# Side-chain swaps in a minibinder against Intracellular protease 1

The target was Intracellular protease 1, or possibly one domain of it. Its binding site combined helices, loops and strands.

Target sequence: MKKIAALIDNLFEEMELLYPVFRLQEEGHQITLVGPADNTTYKGKNGYSYKSQICYKTLKAKDFDAILIPGGFAPDRFRRIPEVLTCVREMDQVKKPIAFICHGGWVPISAKILQGKKATGTSAIKDDLENAGAIWIDEPVVIDGHLISSRTPVDLPQFGRAIVEALR

Starting minibinder, 84 residues: GFQEEAPTLLLEFLKGLEKSPEATKKAWKKFKKEAKKYLSKKQIKELDKIRKEIQKKFDKTGNLDKVVTLAQDFLYKIEEFLKQ

Here is the predicted structure of the unmutated complex.
């Protein structure tokens, strides 16, 4: 049983968050939803709502085995939060799985962990990834050590499988 | 409260951009009608500046992925106003 932090904020992409969350819960893992405030409902970009459990300010890398970063509009908020960036950098340092999809790649970009690393995302952030030093790969899932990235919801089966494998 | 409704109302505006000028105007009118219950005229005018930037960027690109930052700036501004 592993402990996974999953980020949530206004206008998140519901499938990119909830599919991996449910898939990992099915494997027997513990998911903690982390957002701006404790126990608070956030509305996704397609209208479905989900609740955070803890806030960004209490997010600590040492409490989790992995972090899940969904896309949508939410990553622009995630990447502005010092506690999120510190958590991602600390997980990178100890090689804990960091899974990001779509615009979720903005977070590891801002954490400055992608120099020389293979990654993918939505095409809208390809230039951002490359300017951050990443090697862009246009595939359903890109795995570079503990870094797992995918592009859009069509890639979710491959994304979920990769995260499950990384947490075995 | 308005903090919970604002993302939904903004999303209606964003979806309106993809549909038609008429849908866009209707969604913004609906936003302002709700916002007036909680925010001052000056605060709503500040939000309208960001809305105009969103409109301009969408008119130029045709792509909602290009307005993500502006959309979050809009919601952040609302959070700031509601804390006062």
């Amino acid at each position: 049983m592993k402990k996974i932090a999953a980020l949530i904020d206004n206008l998140f992409e519901e499938m990119e968050l909830l599919y991996p969350v449910f898939r990992l819960q099915e494997e027997g893992h513990q998911i903690t939803l982390v957002g701006p405030a404790d126990n608070t409902t956030y509305k996704g970009k397609n209208g479905y709502s989900y609740k955070s459990q803890i806030c960004y300010k209490t997010l600590k890398a040492k409490d989790f085995d992995a972090i899940l970063i969904p896309g949508g509009f939410a990553p622009d908020r995630f990447r502005r939060i010092p506690e999120v960036l510190t958590c991602v950098r600390e997980m990178d340092q100890v090689k804990k799985p960091i899974a990001f999809i779509c615009h979720g790649g903005w977070v590891p970009i801002s954490a400055k962990i992608l120099q020389g690393k293979k990654a993918t995302g939505t095409s809208a952030i390809k230039d951002d990834l490359e300017n951050a030093g990443a090697i862009w790969i246009d595939e359903p899932v890109v795995i570079d050590g503990h870094l797992i990235s995918s592009r859009t919801p069509v890639d979710l089966p491959q994304f979920g499988r990769a995260i499950v494998e990384a947490l075995r | 409260g308005f903090q919970e409704e604002a993302p939904t109302l903004l999303l209606e505006f964003l979806k309106g951009l993809e549909k038609s000028p008429e849908a866009t105007k209707k969604a913004w009118k609906k936003f302002k009608k709700e916002a007036k219950k909680y925010l001052s005229k000056k605060q709503i005018k500040e939000l309208d500046k960001i809305r105009k930037e969103i409109q301009k960027k969408f008119d130029k690109t045709g792509n909602l992925d290009k307005v993500v930052t502006l959309a979050q700036d809009f919601l952040y501004k609302i959070e700031e106003f509601l804390k006062q």

Binder helix 1 lay against target Asn10, Lys43, Lys45 and Phe73. Helix 4 covered target Leu11, Phe73, His103 and Trp106, along with the charged Asp76, Arg77 and Arg80. All structures and binding outcomes here were computed, not measured. Each design was compared with its parent, the best design up to that point.

## p.Pro7Leu

The predicted binding verdict on p.Pro7Leu was an improvement, and the swap was kept. In helix 1, proline had touched only target Asn10, whereas leucine also reached Leu11 and Lys43. Broader packing and a more helix-friendly residue may both have helped. Elsewhere, binder Asp65 gained hydrogen bonds to target His103 and Thr122, while binder Gln72 lost its bond to target Asn10.

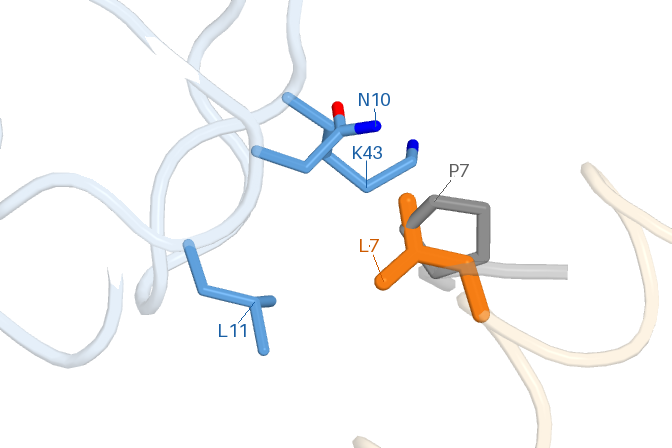
Binder p.Pro7Leu, with the old side chain gray, the new one orange, and target Asn10, Leu11 and Lys43 blue. Only one of the repeated predictions is pictured each time, with dashes for its possible hydrogen bonds; the text goes by what most predictions agree on, which may be fewer bonds.

## p.Thr8Asp and p.Lys66Arg

In the variant with p.Thr8Asp and p.Lys66Arg, modelled recognition of the target was better, and both were carried forward. Threonine had only grazed target Lys43, but aspartate formed a salt bridge with it. In helix 4, arginine rested on target Ala124 as lysine had. The charge pair was a plausible cause, though neither swap was tested alone.

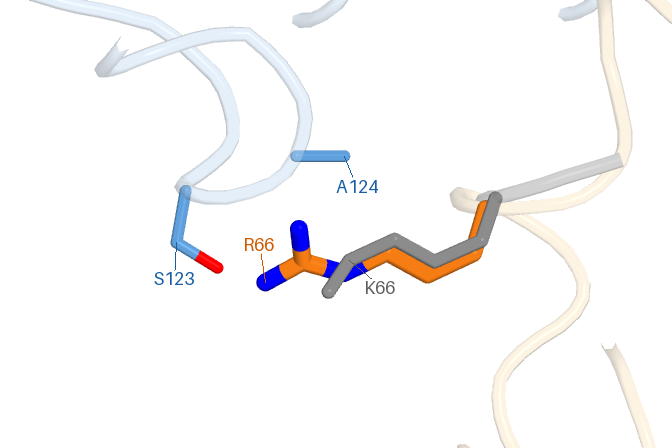
Binder p.Lys66Arg beside target Ser123 and Ala124.

## p.Gln72Leu

Against the target, p.Gln72Leu made for a far worse predicted binder and was dropped. This helix 4 glutamine had hydrogen-bonded to target Arg77 and the Phe73 backbone, which a leucine side chain cannot do. The new complex could not be modelled reliably, so that explanation rested on the parent alone.

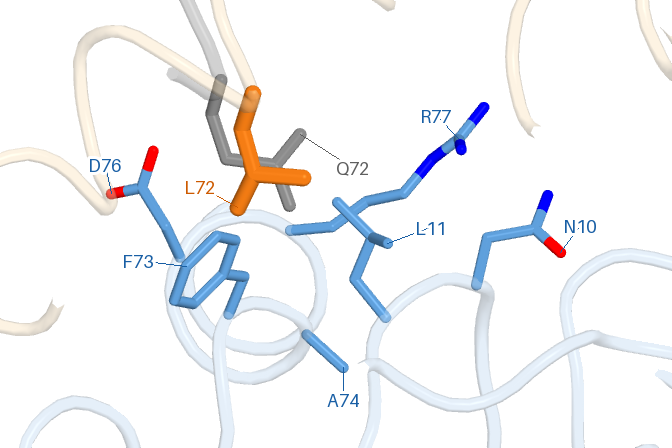
Binder p.Gln72Leu among target Phe73, Asp76 and Arg77.

## p.Leu11Ile

The p.Leu11Ile swap appeared to improve computed binding and was kept. In helix 1, isoleucine retained packing against target Leu11 and Lys43 but lost Lys45, while binder Lys15 gained a hydrogen bond to the target Asn46 backbone. Branching nearer the backbone may have seated the helix better.

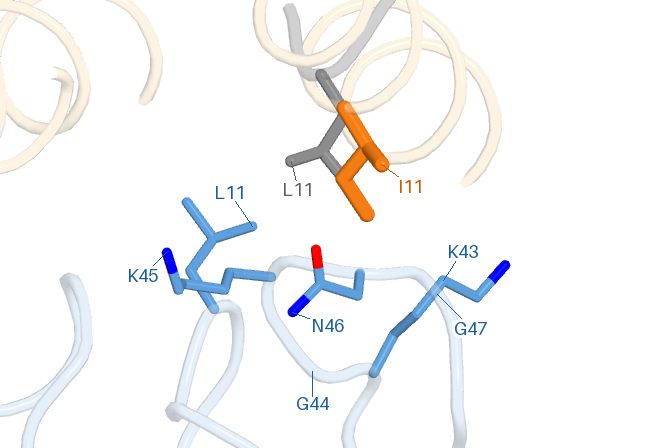
Binder p.Leu11Ile with target Leu11 and Lys43 through Gly47.

## p.Ile54Met

For p.Ile54Met, the verdict was poorer predicted binding, and the parent stayed. Neither residue at this helix 3 position touched the target consistently, so the contacts did not explain the loss.

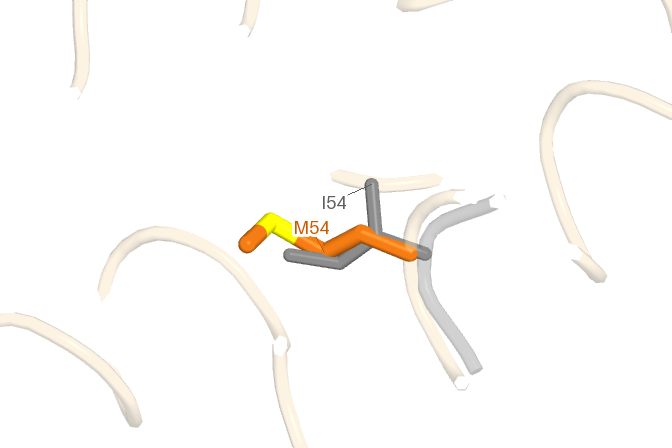
Binder p.Ile54Met, with no target residue near enough to draw.

## p.Val68Ala

With p.Val68Ala, predicted recognition was better, and this design became the parent. Like valine, alanine sat against target Phe73, His103 and Trp106. Binder Gln72 regained its hydrogen bond to the target Asn10 backbone, and binder Ile11 picked up target Lys45. The smaller side chain may have let helix 4 settle more comfortably against the rings.

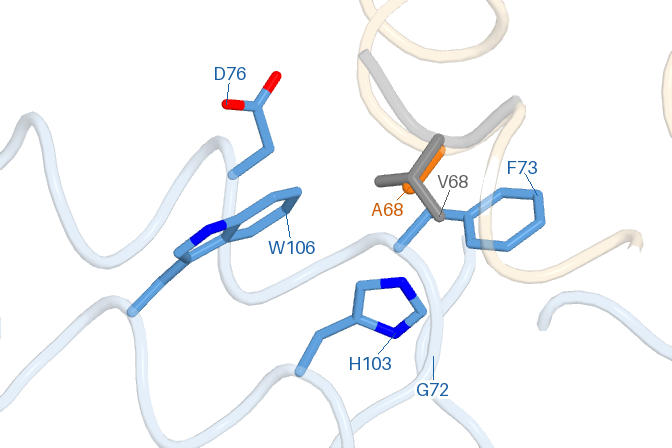
Binder p.Val68Ala facing target Phe73, His103 and Trp106.

## p.Gln72Phe

The p.Gln72Phe swap made for a worse binder in the predictions and was discarded. The ring lay against target Leu11, Phe73, Ala74, Asp76 and Arg77, but glutamine's hydrogen bonds to target Arg77 and the Asn10 and Phe73 backbones were gone. Nonpolar contact apparently could not replace them.

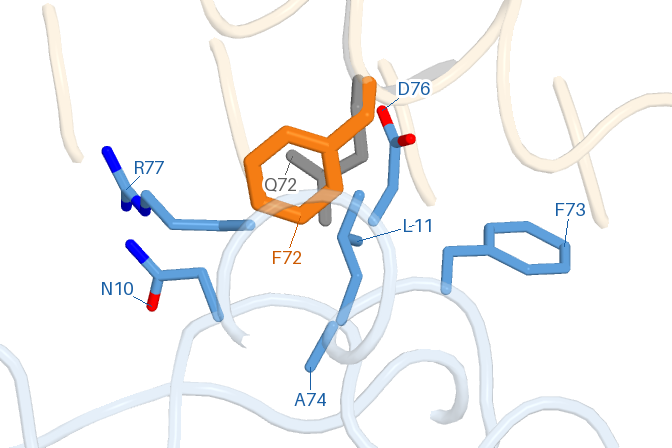
Binder p.Gln72Phe among target Leu11, Phe73, Ala74, Asp76 and Arg77.

## p.Tyr76Glu

The p.Tyr76Glu swap appeared to have little effect on modelled binding and was not adopted. In helix 4, tyrosine had leaned on target Arg77 and Arg80, and glutamate formed salt bridges with both. Charge pairing seemed an even trade for aromatic packing.

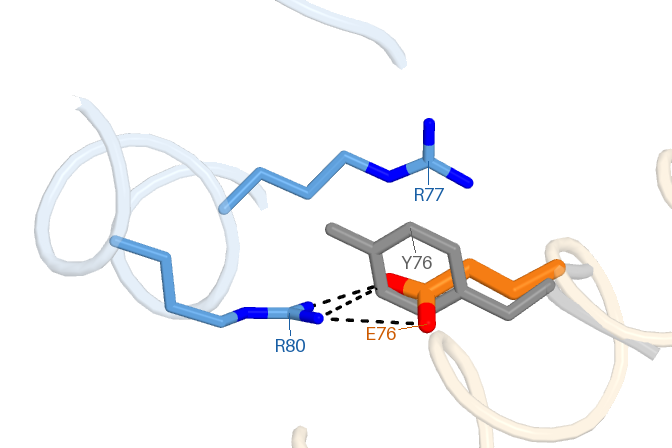
Binder p.Tyr76Glu beside target Arg77 and Arg80.

## p.Gln72Leu on the later parent

The verdict on p.Gln72Leu, now alongside binder Ile11 and Ala68, was worsened predicted binding, and it was set aside. This time the complex could be modelled: leucine touched target Phe73 and Asp76 but made none of glutamine's hydrogen bonds. A new bond from binder Tyr76 to target Arg77 apparently did not compensate.

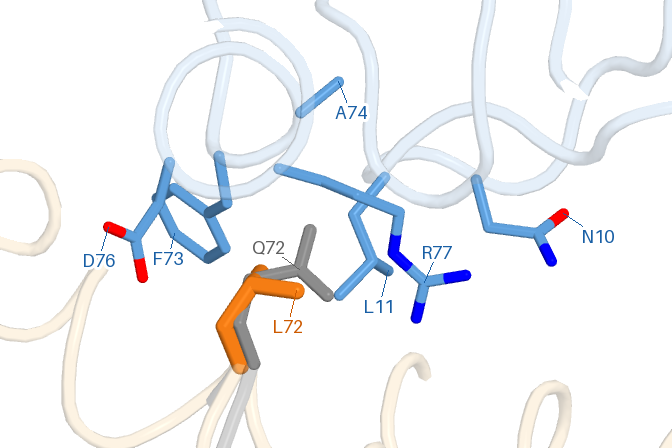
Binder p.Gln72Leu with target Asn10, Phe73, Asp76 and Arg77.

## p.Ile11Thr

In the p.Ile11Thr variant, computed recognition was poorer, so isoleucine stayed. It had nestled against target Leu11, Lys43, Lys45, Asn46 and Gly47, a patch that threonine only skimmed. Threonine also branches near the backbone, so its polar hydroxyl was the likelier problem.

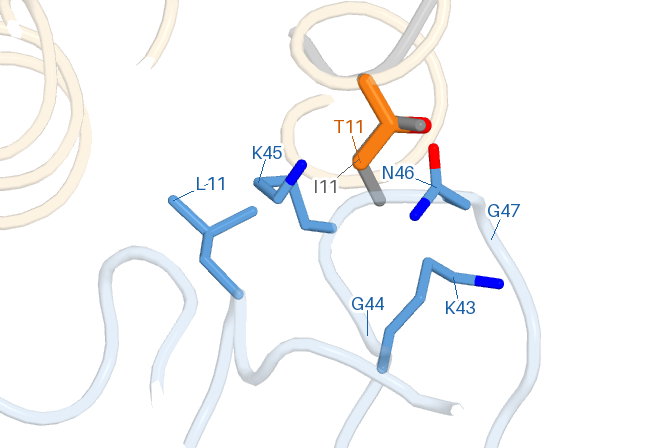
Binder p.Ile11Thr with target Leu11 and Lys43 through Gly47.

## p.Leu64Ile

Against the target, p.Leu64Ile made for an essentially unchanged predicted binder and was not kept. Both side chains merely brushed target Phe73 from helix 4, suggesting a peripheral position.

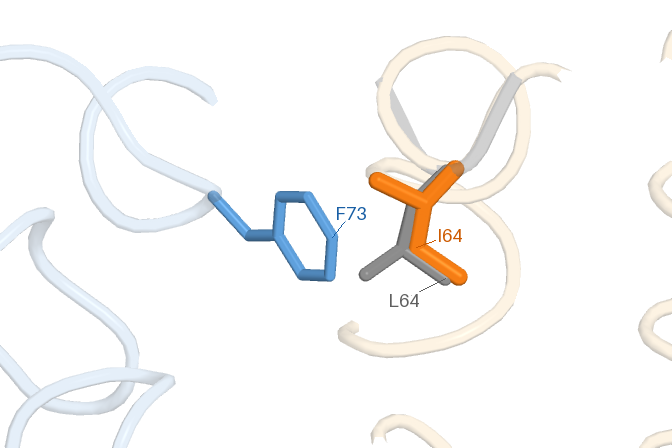
Binder p.Leu64Ile near target Phe73.

## p.Ile11Val

The p.Ile11Val swap appeared to leave expected binding about the same, and the parent stood. Valine kept contact with target Lys43 and Asn46 but lost Leu11, Lys45 and Gly47. Since valine is close to threonine in shape, a nonpolar branch near the backbone seemed to matter more than reach.

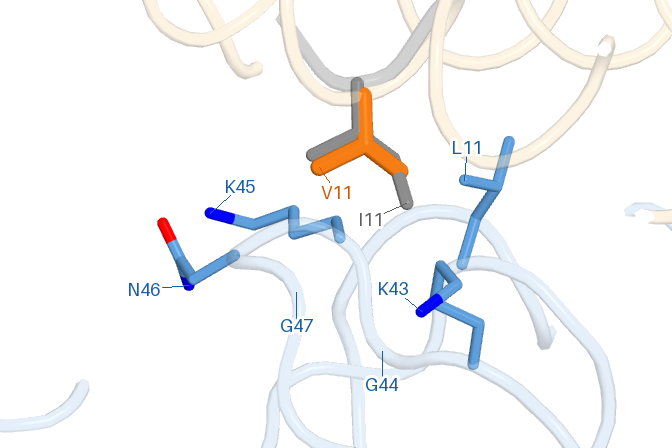
Binder p.Ile11Val with target Leu11 and Lys43 through Gly47.

## p.Leu10Phe

For p.Leu10Phe, predicted binding held steady, and the swap was left out. Despite its size, the ring in helix 1 only grazed target Leu11, as leucine had. Binder Leu64 gained packing against target Phe73, while binder Leu7 and Ile11 lost target Leu11 and Lys45, respectively, changes that may have cancelled out.

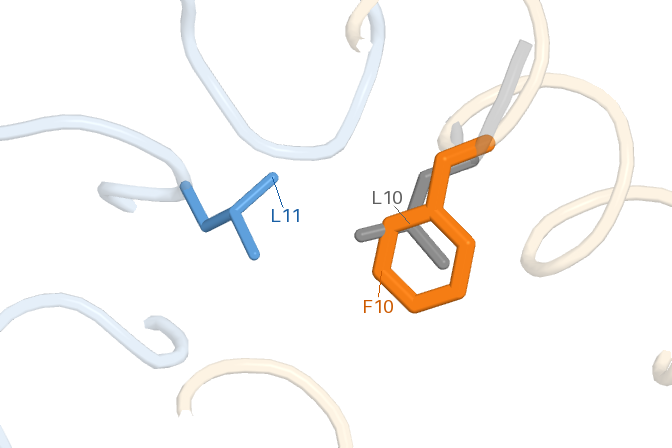
Binder p.Leu10Phe near target Leu11.

## p.Asp8Trp and p.Asn63Ala

With p.Asp8Trp and p.Asn63Ala together, modelled recognition was far poorer, and both were rejected. Tryptophan lay against target Gly47, giving up aspartate's salt bridge to Lys43. In a binder loop, alanine lost asparagine's faint contact with target Ser123. Helix 4 also shed some packing against target His103 and Trp106. The missing charge pair probably contributed, but the swaps' effects could not be separated.

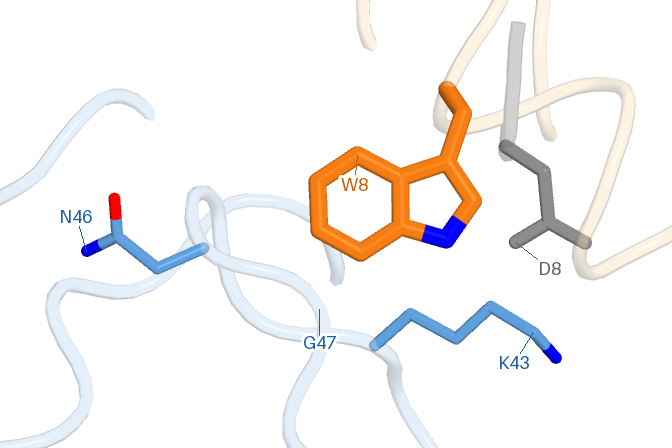
Binder p.Asp8Trp beside target Lys43, Asn46 and Gly47.

## p.Lys15Ser

The p.Lys15Ser swap made for a comparable predicted binder and was not carried forward. Lysine in helix 1 had touched target Asn46 and hydrogen-bonded to its backbone, whereas serine made no lasting contact. That bond seemed dispensable, perhaps because water could take its place.

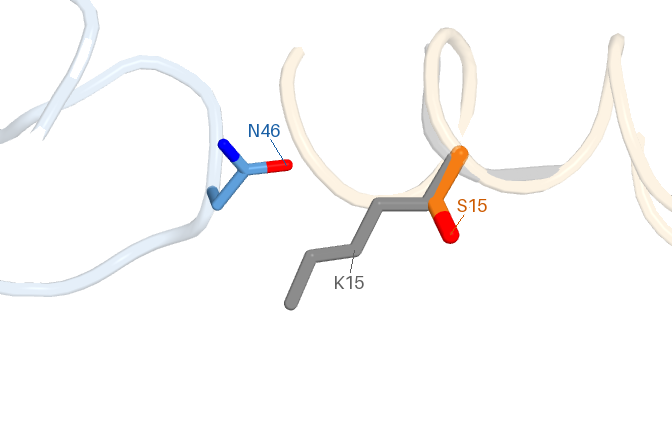
Binder p.Lys15Ser near target Asn46.

## p.Ala71Arg

The p.Ala71Arg swap appeared to impair predicted binding severely and was dropped. Alanine in helix 4 had sat against target Phe73, and with arginine the binder could not be placed with confidence. A long, charged side chain probably did not fit against that ring.

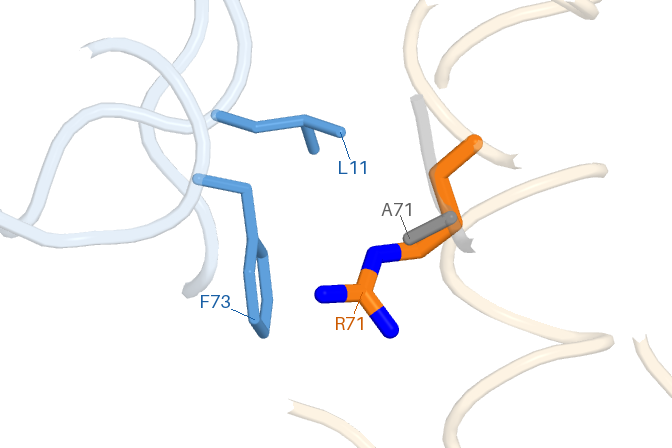
Binder p.Ala71Arg with target Leu11 and Phe73.

## p.Ala68Phe and p.Gln72Lys

The verdict on p.Ala68Phe with p.Gln72Lys was much worse computed binding, and neither was kept. No dependable arrangement of the complex emerged. Phenylalanine may have crowded target Phe73, His103 and Trp106, where alanine had fitted, while lysine would have replaced a hydrogen-bonding amide with a positive charge near target Arg77. Either or both could have been responsible.

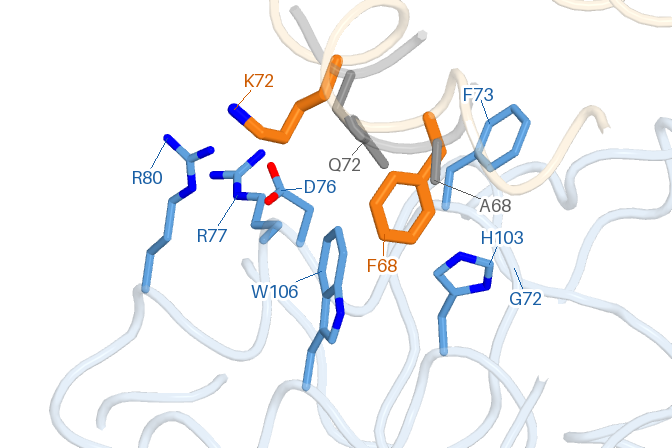
Binder p.Ala68Phe and p.Gln72Lys with target Phe73, Asp76, Arg77, His103 and Trp106.

## p.Leu7Ile

In the p.Leu7Ile variant, predicted recognition was intact but no better, so leucine remained. Isoleucine held target Asn10 and Lys43 but lost Leu11, and binder Leu14 slipped off target Phe73. Either aliphatic side chain seemed adequate here.

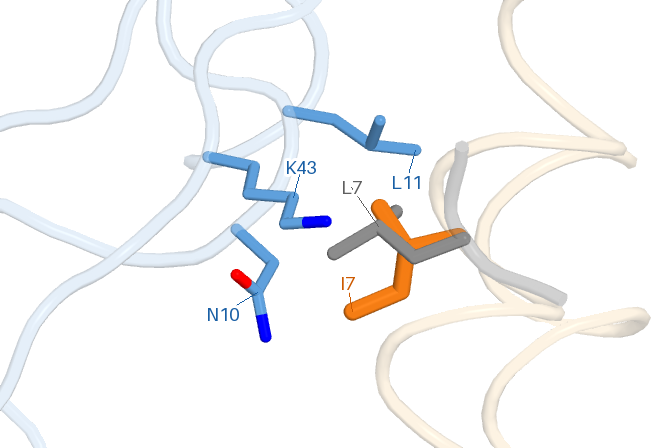
Binder p.Leu7Ile beside target Asn10, Leu11 and Lys43.

## The resulting design

The best design overall carried p.Pro7Leu, p.Thr8Asp, p.Leu11Ile, p.Lys66Arg and p.Val68Ala. It was predicted to bind far better than the starting minibinder, with a confidently modelled interface.

Final sequence: GFQEEALDLLIEFLKGLEKSPEATKKAWKKFKKEAKKYLSKKQIKELDKIRKEIQKKFDKTGNLDRVATLAQDFLYKIEEFLKQ

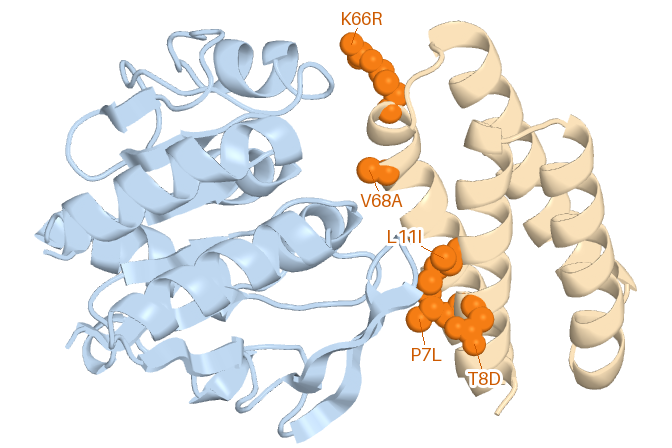
The whole final complex, with the target pale blue, the binder pale orange and the side chains changed from the start as orange spheres.

## What this target wants from a binder

On binder helix 4, the predictions favored small residues against the target's aromatic patch: alanine at 68, facing target Phe73, His103 and Trp106, and alanine at 71, facing Phe73. They also favored glutamine at 72, whose amide bonded to target Arg77 and the Asn10 and Phe73 backbones. Binder position 76 accepted tyrosine or glutamate opposite the target arginines. Binder Asp65, Leu75 and Glu79 also contacted the target but were never varied.

On helix 1, the predictions favored leucine or isoleucine at 7 and isoleucine or valine at 11. Aspartate at 8, paired with target Lys43, looked useful, although that position was only ever changed together with another. Binder positions 10, 15 and 64 tolerated the swaps tried.

The predictions argued against a hydrophobic residue at binder position 72, a polar one at 11, and a bulky, charged one at 71. With less certainty, they also argued against large aromatic side chains at 8 and 68.